# Changing a minibinder against a Flavobacteriaceae DNA-binding protein

The surface this binder covers, on a DNA-binding protein from Flavobacteriaceae, comprises an exposed β-strand edge, one face of a helix and a stretch rich in aromatic residues. The 75-residue minibinder pairs its own strand with that edge and lays two helices across the neighboring side chains.

Target sequence: MNSIKNLERLQLLHFLIKMEQTGSPMELADKLRVGERTAYLLLEQLKDYKAKIAYDRSRKTYFYKNDFELEVSISVAVSNGGQITHLFDGSYFVKG

Starting binder sequence: DEQLEILKEIIEMLKLQMKIMQFMMPENSPEYKERMAKIMRDMDQLEELMENGPDGELLVEVTVTVAKPVEKKEQ

Here is the predicted structure of the unmutated complex.
């Protein structure tokens, strides 16, 4: 189960890859505000989600080899005495 | 408070989504306007919850839909 911060990082990573503006692995880690190991793990998470990602050494950027969309759903509710009040339930994703 | 920190993190995620939409979508499109309005309503609800405190126990469920392509045939 991913934390909300991890989902925020995946969302940003997905955006940077779609724009082909990740930079080198070190620059990407800096943009995501994580260490290089975590940046590689996030890339592996996207690949586990069937993203096809390659790295262009000349341009210093990761890029998608085909279209890929990531969808994140968040539901927030309050439980009071067994009564559940849903505040919102939405899907958020990066779209090309 | 742990509940307030969770709400803050959700708001930060929604703000990131807004920035991404500004780079990715035409601001005059109906889709942009609809999505922006939804995000703003969600943020307003979260901000009120932070100011007033939850009236009960906060329940947050987060789901990542695994590699599900959104059908987009514009090519």
């Amino acid at each position: 189960m991913n934390s909300i911060k991890n989902l925020e990082r995946l969302q940003l990573l997905h955006f940077l890859i779609k724009m082909e503006q990740t930079g080198s692995p070190m620059e990407l880690a800096d943009k995501l505000r994580v260490g290089e190991r975590t940046a590689y793990l996030l890339l592996e998470q996207l690949k586990d989600y069937k993203a096809k990602i390659a790295y262009d050494r000349s341009r210093k950027t990761y890029f998608y080899k085909n279209d890929f969309e990531l969808e994140v759903s968040i539901s927030v509710a309050v439980s009071n005495g067994g009564q559940i009040t849903h505040l919102f339930d939405g899907s958020y994703f990066v779209k090309g | 408070d742990e509940q307030l920190e969770i709400l803050k993190e959700i708001i930060e995620m929604l703000k990131l989504q807004m920035k991404i939409m500004q780079f990715m979508m035409p601001e005059n499109s109906p889709e942009y306007k609809e999505r922006m309005a939804k995000i703003m309503r969600d943020m307003d609800q979260l901000e009120e919850l932070m100011e007033n405190g939850p009236d009960g126990e906060l329940l947050v469920e987060v789901t990542v839909t695994v590699a599900k392509p959104v059908e987009k045939k514009e090519q």

All structures here are computed, and the effect of each change is inferred from those predictions rather than measured. Each design is made from the best so far, the incumbent, and compared with it. Residues belong to the binder unless marked as the target's.

## Design 1: valine 70 to alanine, glutamate 74 to asparagine

Val70 and Glu74 lie in the binder's tail and make no lasting contact with the target. The design is predicted to bind about as well as the start, which remains the incumbent. Neither replacement engages the target, which probably explains the result.

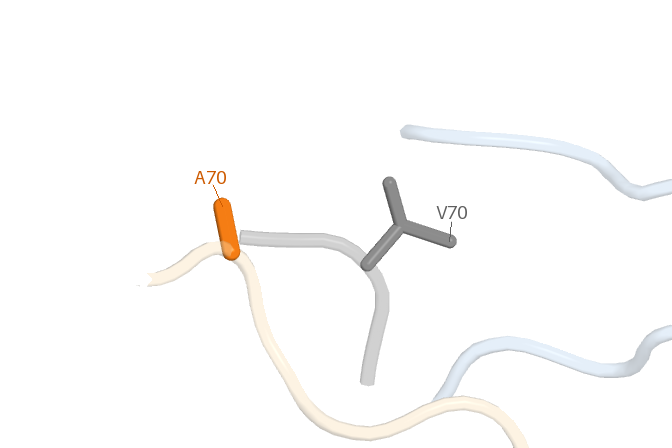
Valine 70 to alanine, with the old side chain gray and the new orange; target residues, blue in other close-ups, are too distant to draw. Throughout, dashed lines are the polar contacts of just the one model drawn; the description keeps to bonds found in a majority of the models.

## Design 2: glutamate 9 to aspartate, glutamine 45 to aspartate, leucine 58 to isoleucine, lysine 72 to arginine

Glu9, in the first helix, rests against target Ile4 and Lys5. Gln45 in the second helix and Leu58 in the strand only graze the target, and Lys72 in the tail is free. Predicted binding is essentially unchanged, so the changes are dropped. Asp9 gives up target Lys5 but hydrogen-bonds to target Asn2, perhaps an even trade.

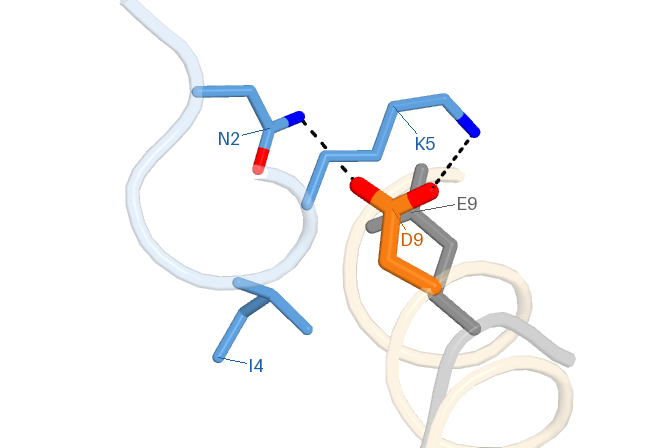
Glutamate 9 to aspartate, beside target Asn2, Ile4 and Lys5.

## Design 3: lysine 38 to methionine, aspartate 55 to glycine, valine 64 to alanine, threonine 65 to histidine

Lys38, in the second helix, skims the target, while Val64 in the strand meets target Leu7, Tyr49 and Leu70. The backbones of Asp55 and Thr65 bond to target Asn80 and Glu71, respectively. The set is predicted neither to stabilize nor to destabilize the complex, and is not kept. Ala64 makes only light contact, but both hydrogen bonds survive, presumably because they need no particular side chain.

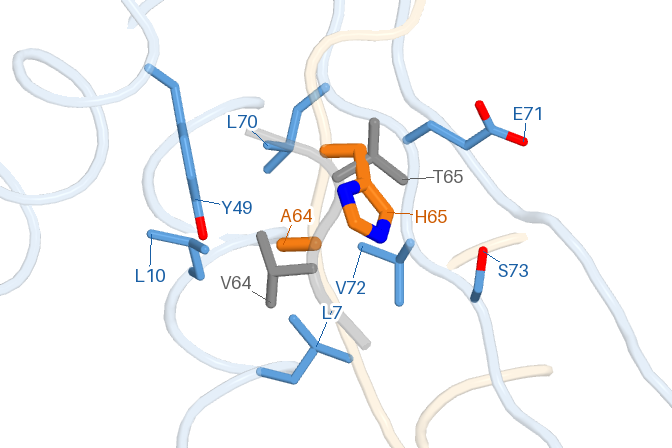
Valine 64 to alanine and threonine 65 to histidine, near target Leu7, Tyr49, Leu70 and Glu71.

## Design 4: glutamate 31 to aspartate, threonine 63 to glutamate, threonine 65 to glycine, glutamate 71 to serine

Thr63 and Thr65 pair through their backbones with target Ser73 and Glu71. The binder's Glu31 and Glu71 have no steady partners on the target. This design is predicted to bind better and becomes the incumbent.

The strand pairing persists, while contacts shift along the first helix: Met13 leaves target Ile74 for target Gln11, and Leu14 takes up the Ile74 contact. The binder may sit differently, but no single change can be credited.

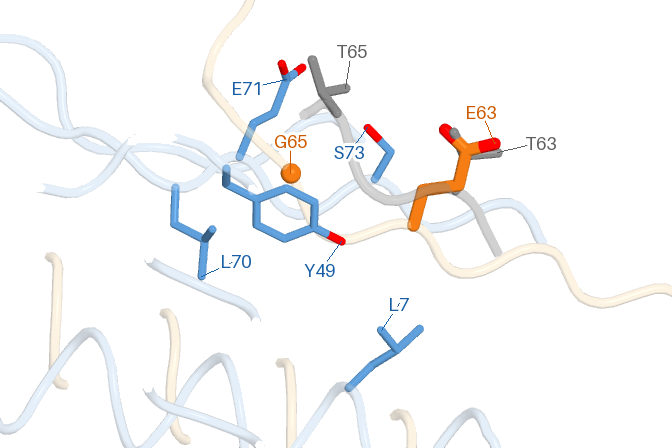
Threonine 63 to glutamate and threonine 65 to glycine, with target Glu71 and Ser73.

## Design 5: isoleucine 6 to glutamine, lysine 19 to glutamate, leucine 46 to phenylalanine, leucine 58 to isoleucine

In the first helix, Ile6 brushes target Ile4 and Lys19 lies against target Phe15. Leu46, in the second, meets target Val76 and Phe88, and Leu58 grazes the target strand. Predicted binding is far worse, and the incumbent stands. Glu19 loses its contact, while Phe46 keeps the same neighbors and may crowd them. Either could contribute.

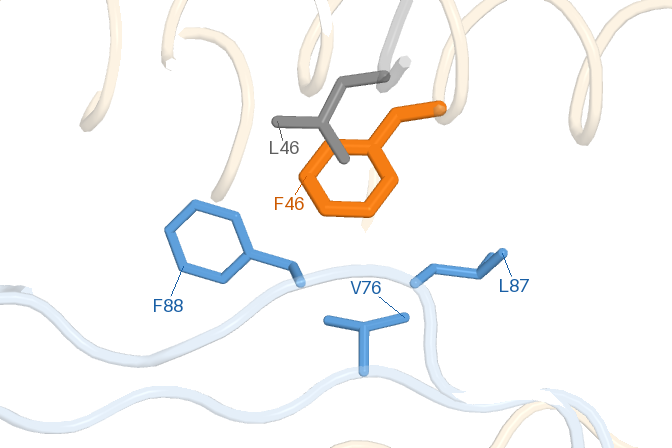
Leucine 46 to phenylalanine, among target Val76, Leu87 and Phe88.

## Design 6: leucine 58 to alanine, glycine 65 to aspartate

Leu58 lightly touches target Val76, Ala77 and Val78, and Gly65 pairs with target Glu71. The changes are predicted to destabilize the complex greatly and are discarded. Asp65 keeps the backbone bond but puts a negative charge opposite a glutamate, and Ala58 no longer reaches target Val76. Repulsion and lost hydrophobic bulk are both plausible causes.

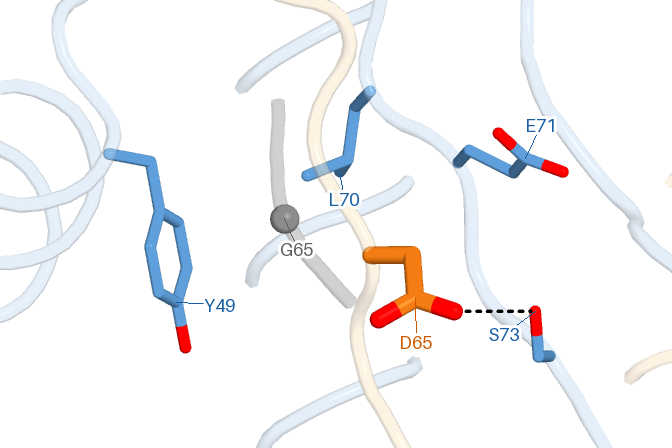
Glycine 65 to aspartate, near target Tyr49, Leu70, Glu71 and Ser73.

## Design 7: aspartate 42 to asparagine, valine 64 to alanine

Asp42, in the second helix, touches target Phe88 and hydrogen-bonds to target Tyr92. Val64 nestles against target Leu7, Leu10 and Leu70. The design is predicted to bind worse and is set aside. Asn42 preserves the old contacts, whereas Ala64 packs only against target Tyr49. Since design 3 tolerates Ala64, the cost may come from Asn42 or from the different sequence background.

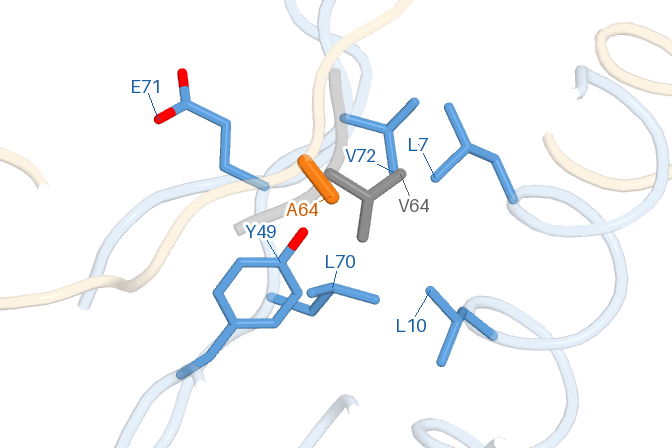
Valine 64 to alanine, with target Leu7, Leu10, Tyr49 and Leu70.

## Design 8: aspartate 55 to asparagine, glutamate 61 to glutamine

Asp55, in the loop before the strand, and Glu61, within it, make backbone bonds to target Asn80 and Ser75. Predicted binding holds level, leaving the incumbent in place. Both amides retain those bonds, suggesting that the charges matter little.

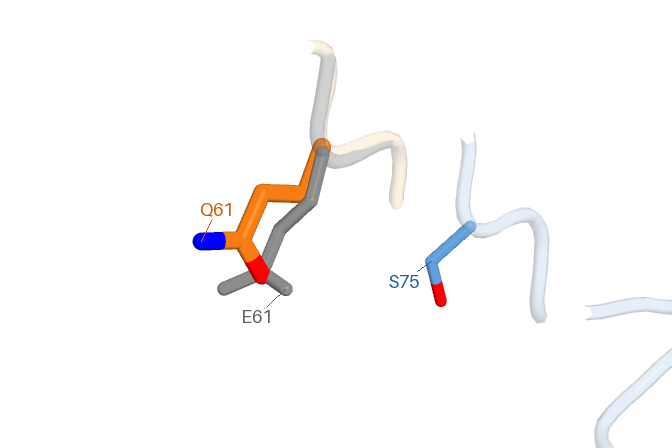
Glutamate 61 to glutamine, beside target Ser75.

## Design 9: leucine 49 to glutamine, glutamate 57 to leucine

Leu49, in the second helix, covers target Leu87, and Glu57 pairs with target Ser79. The changes are predicted to destabilize the complex and are not kept. Both contacts remain, but polar glutamine is probably a poorer partner for a leucine. First-helix contacts also shift, so the cause is uncertain.

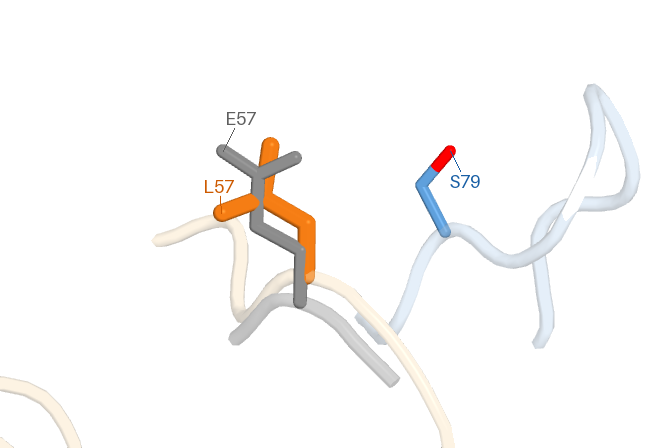
Glutamate 57 to leucine, beside target Ser79.

## Design 10: methionine 13 to phenylalanine, aspartate 42 to histidine

Met13 lies against Leu7, Glu8 and Gln11 of the target helix, and Asp42 meets target Phe88 and Tyr92. The pair is predicted to stabilize the complex, and both changes carry forward.

Phe13 keeps those helix neighbors and also reaches target Val72, Ile74 and Tyr92. Its broad, rigid ring seems to fill a hydrophobic hollow where the target's helix and strands meet. His42 retains aspartate's packing and hydrogen bond, and may share the credit.

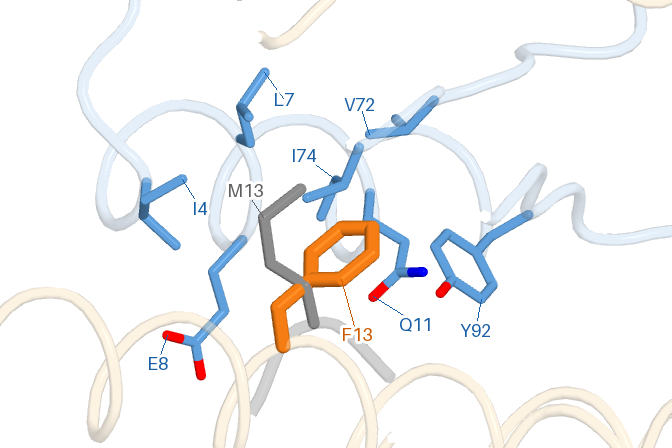
Methionine 13 to phenylalanine, among target Leu7, Glu8, Gln11, Val72, Ile74 and Tyr92.

## Design 11: phenylalanine 13 to serine, glutamine 17 to histidine

Phe13 occupies that hollow. A helical turn away, Gln17 touches target Tyr92 and hydrogen-bonds to target Gln11 and the backbone of target Phe93. The design is predicted to bind far worse and is dropped. His17 preserves these interactions, but Ser13 reaches only target Glu8 and Gln11. Its new hydrogen bonds probably cannot repay the lost hydrophobic packing.

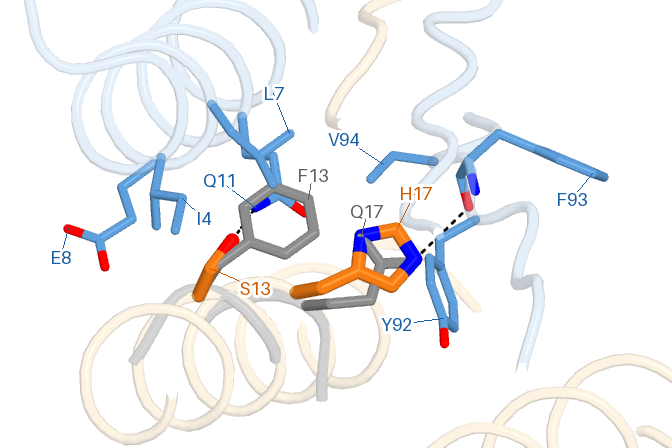
Phenylalanine 13 to serine and glutamine 17 to histidine, with target Glu8, Gln11, Tyr92 and Phe93.

## Design 12: arginine 35 to histidine, leucine 58 to tyrosine

Arg35, in the second helix, leans on target Phe93 and bonds to its backbone, while Leu58 skims the target strand. A large destabilization is predicted, so the incumbent stays. His35 loses the hydrogen bond. Tyr58 presses against target Val76, Val78 and Leu87, but neighboring Leu59 loses packing, so the bulky ring may disturb the strand. New contacts need not mean a better fit.

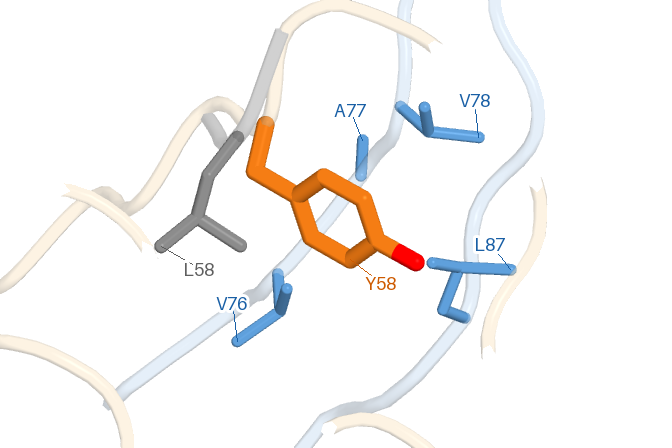
Leucine 58 to tyrosine, near target Val76, Ala77, Val78 and Leu87.

## Design 13: isoleucine 10 to asparagine, leucine 59 to valine

Ile10, in the first helix, contacts target Ile4 and Ile74. Leu59 pairs with target Ala77 and also touches target Ser79 and Ile84. Binding is predicted to be far worse, and neither change is kept. The binder cannot be placed reliably, so there are no new contacts to interpret. A polar asparagine between isoleucines is one possible cause.

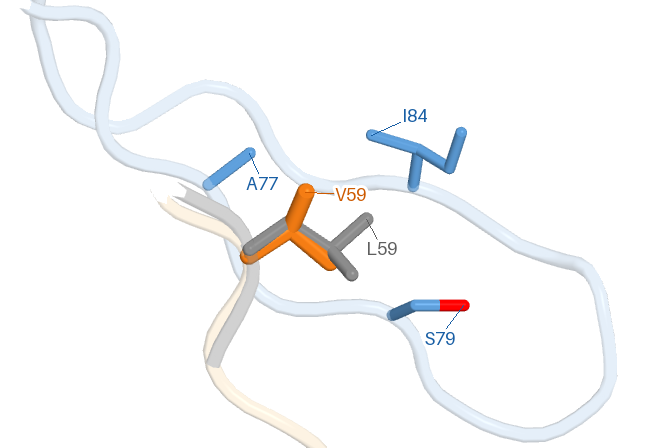
Leucine 59 to valine, with target Ala77, Ser79 and Ile84.

## Design 14: histidine 42 to phenylalanine, proline 54 to glycine

His42 rests on target Phe88 and hydrogen-bonds to target Tyr92, while loop residue Pro54 grazes target Val78. The changes are predicted to destabilize the complex severely and are discarded. Phe42 contacts target Ile74, Phe88 and Tyr92 but cannot make the hydrogen bond, and Gln17, Arg35 and Leu46 lose packing. The ring may displace its neighbors, and glycine may loosen the loop.

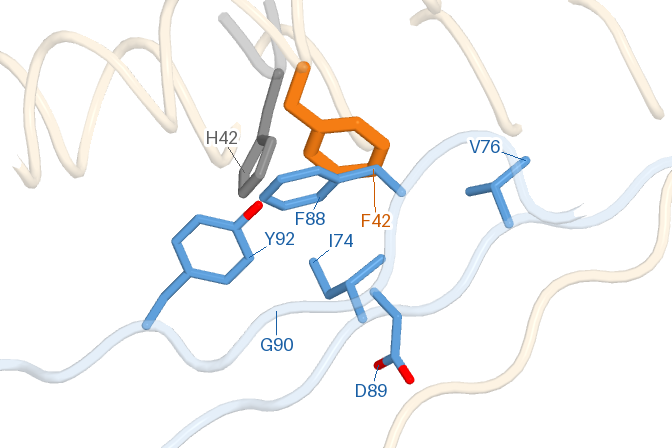
Histidine 42 to phenylalanine, among target Ile74, Phe88 and Tyr92.

## Design 15: leucine 14 to valine, leucine 49 to tyrosine

Leu14 sits against target Tyr92, and Leu49 against target Leu87. This design is predicted to bind much worse than the incumbent, which stays. The shorter Val14 scarcely reaches its partner. Tyr49 keeps its contact, but Gln17, Arg35 and Gln45 lose hydrogen bonds to the target backbone. The altered sizes may unseat the helices.

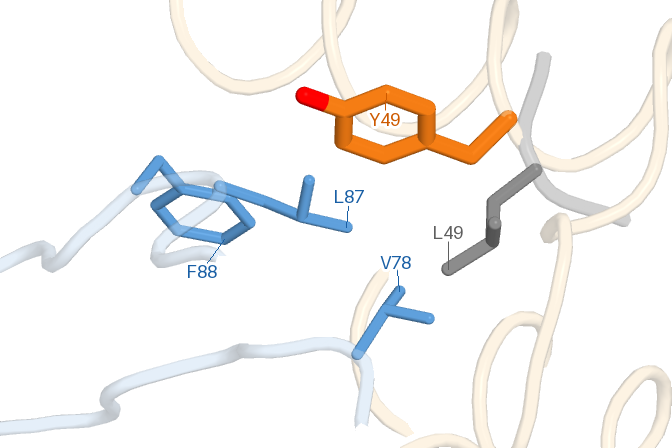
Leucine 49 to tyrosine, beside target Val78, Leu87 and Phe88.

## Design 16: valine 64 to alanine, valine 66 to glutamate

Near the strand's end, Val64 contacts target Leu7, Tyr49 and Leu70, and Val66 touches target Phe68. Better binding is predicted, making this the incumbent.

Ala64 retains only target Tyr49, Glu66 stays against target Phe68, and Val62 gains target Ile74. The contacts do not clearly explain the gain. Ala64 also appears in a neutral design and a worse one, so Glu66 or the surrounding sequence probably matters.

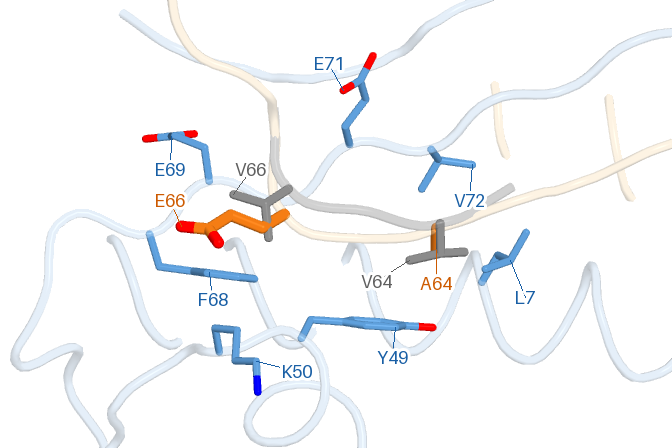
Valine 64 to alanine and valine 66 to glutamate, near target Leu7, Tyr49, Lys50 and Phe68.

## Design 17: glutamate 61 to isoleucine, valine 70 to alanine

Glu61 pairs with target Ser75, and Val70 brushes target Lys95. No appreciable change in binding is predicted, and the incumbent remains. Ala70 loses its faint contact, while Ile61 keeps the pairing, again suggesting that the backbone does the work at position 61.

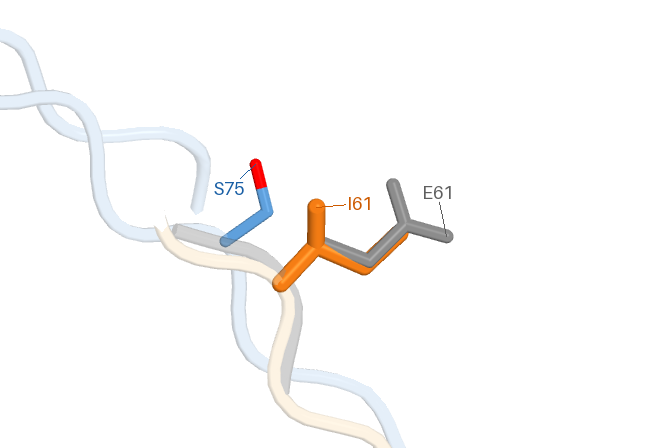
Glutamate 61 to isoleucine, beside target Ser75.

## Design 18: glutamine 17 to methionine, histidine 42 to asparagine

Gln17 hydrogen-bonds to target Gln11 and Phe93, and His42 lies against target Phe88 and Tyr92. The design is predicted to bind worse and is dropped. Met17 keeps its neighbors without the hydrogen bonds. Asn42 still bonds to target Tyr92 but no longer packs against it. Either loss could be responsible.

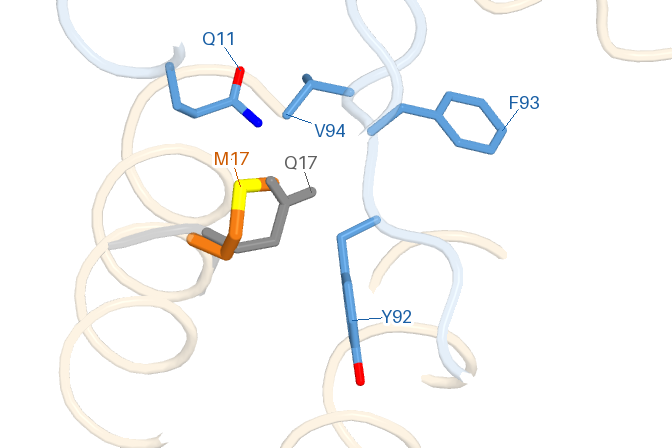
Glutamine 17 to methionine, with target Gln11, Tyr92, Phe93 and Val94.

## Design 19: glutamate 9 to methionine, glutamine 17 to phenylalanine, phenylalanine 23 to leucine, glutamate 57 to valine

Along the first helix, Glu9 touches target Ile4, Gln17 bonds to target Gln11 and Phe93, and Phe23 covers target Phe15 and Met19. Glu57 pairs with target Ser79. The complex is predicted to be about equally stable, and the changes are not kept. Met9 adds target Lys5, Leu23 loses target Met19, and Val57 stays paired. Phe17 spreads over target Gln11, Tyr92, Phe93 and Val94, perhaps replacing hydrogen bonds with packing.

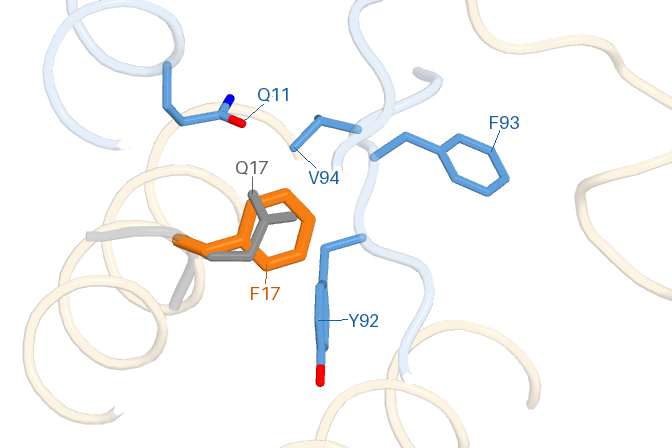
Glutamine 17 to phenylalanine, with target Gln11, Tyr92, Phe93 and Val94.

## What this target wants from a binder

The best overall is design 16, which includes the changes from designs 4 and 10. It is predicted to bind far better than the start, with a confidently modelled interface.

Final binder sequence: DEQLEILKEIIEFLKLQMKIMQFMMPENSPDYKERMAKIMRHMDQLEELMENGPDGELLVEVEAGEAKPVSKKEQ

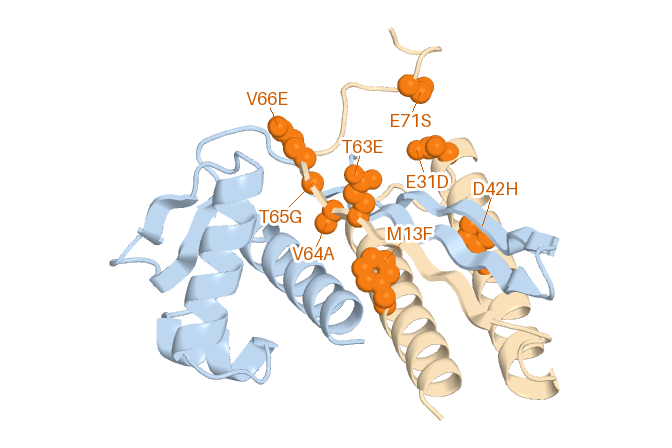
The final complex, with the target pale blue, the binder pale orange and side chains that differ from the start as orange spheres.

The predictions favor a strand paired with the target's edge through the backbones of positions 57, 59, 61, 63 and 65. Position 61 accepts charged, polar or hydrophobic side chains. The best design has glycine at 65, flanked by Ala64 and Glu66, though that alanine shows no consistent benefit.

On the helices, the predictions favor an aromatic ring at 13 to bridge the target's helix and strands, supported by aliphatic side chains at 10, 14, 46 and 49. Around target Phe88, Tyr92 and Phe93, they favor residues that both pack and hydrogen-bond, namely His42, Arg35 and Gln17, although phenylalanine at 17 is tolerated in one combination.

The changes to avoid are inferred from designs with several changes each, so none is individually established. The predictions disfavor polar replacements at 10, 13 and 49, smaller side chains at 14 and 58, phenylalanine or asparagine at 42, bulky rings at 46, 49 and 58, and aspartate at 65 opposite target Glu71.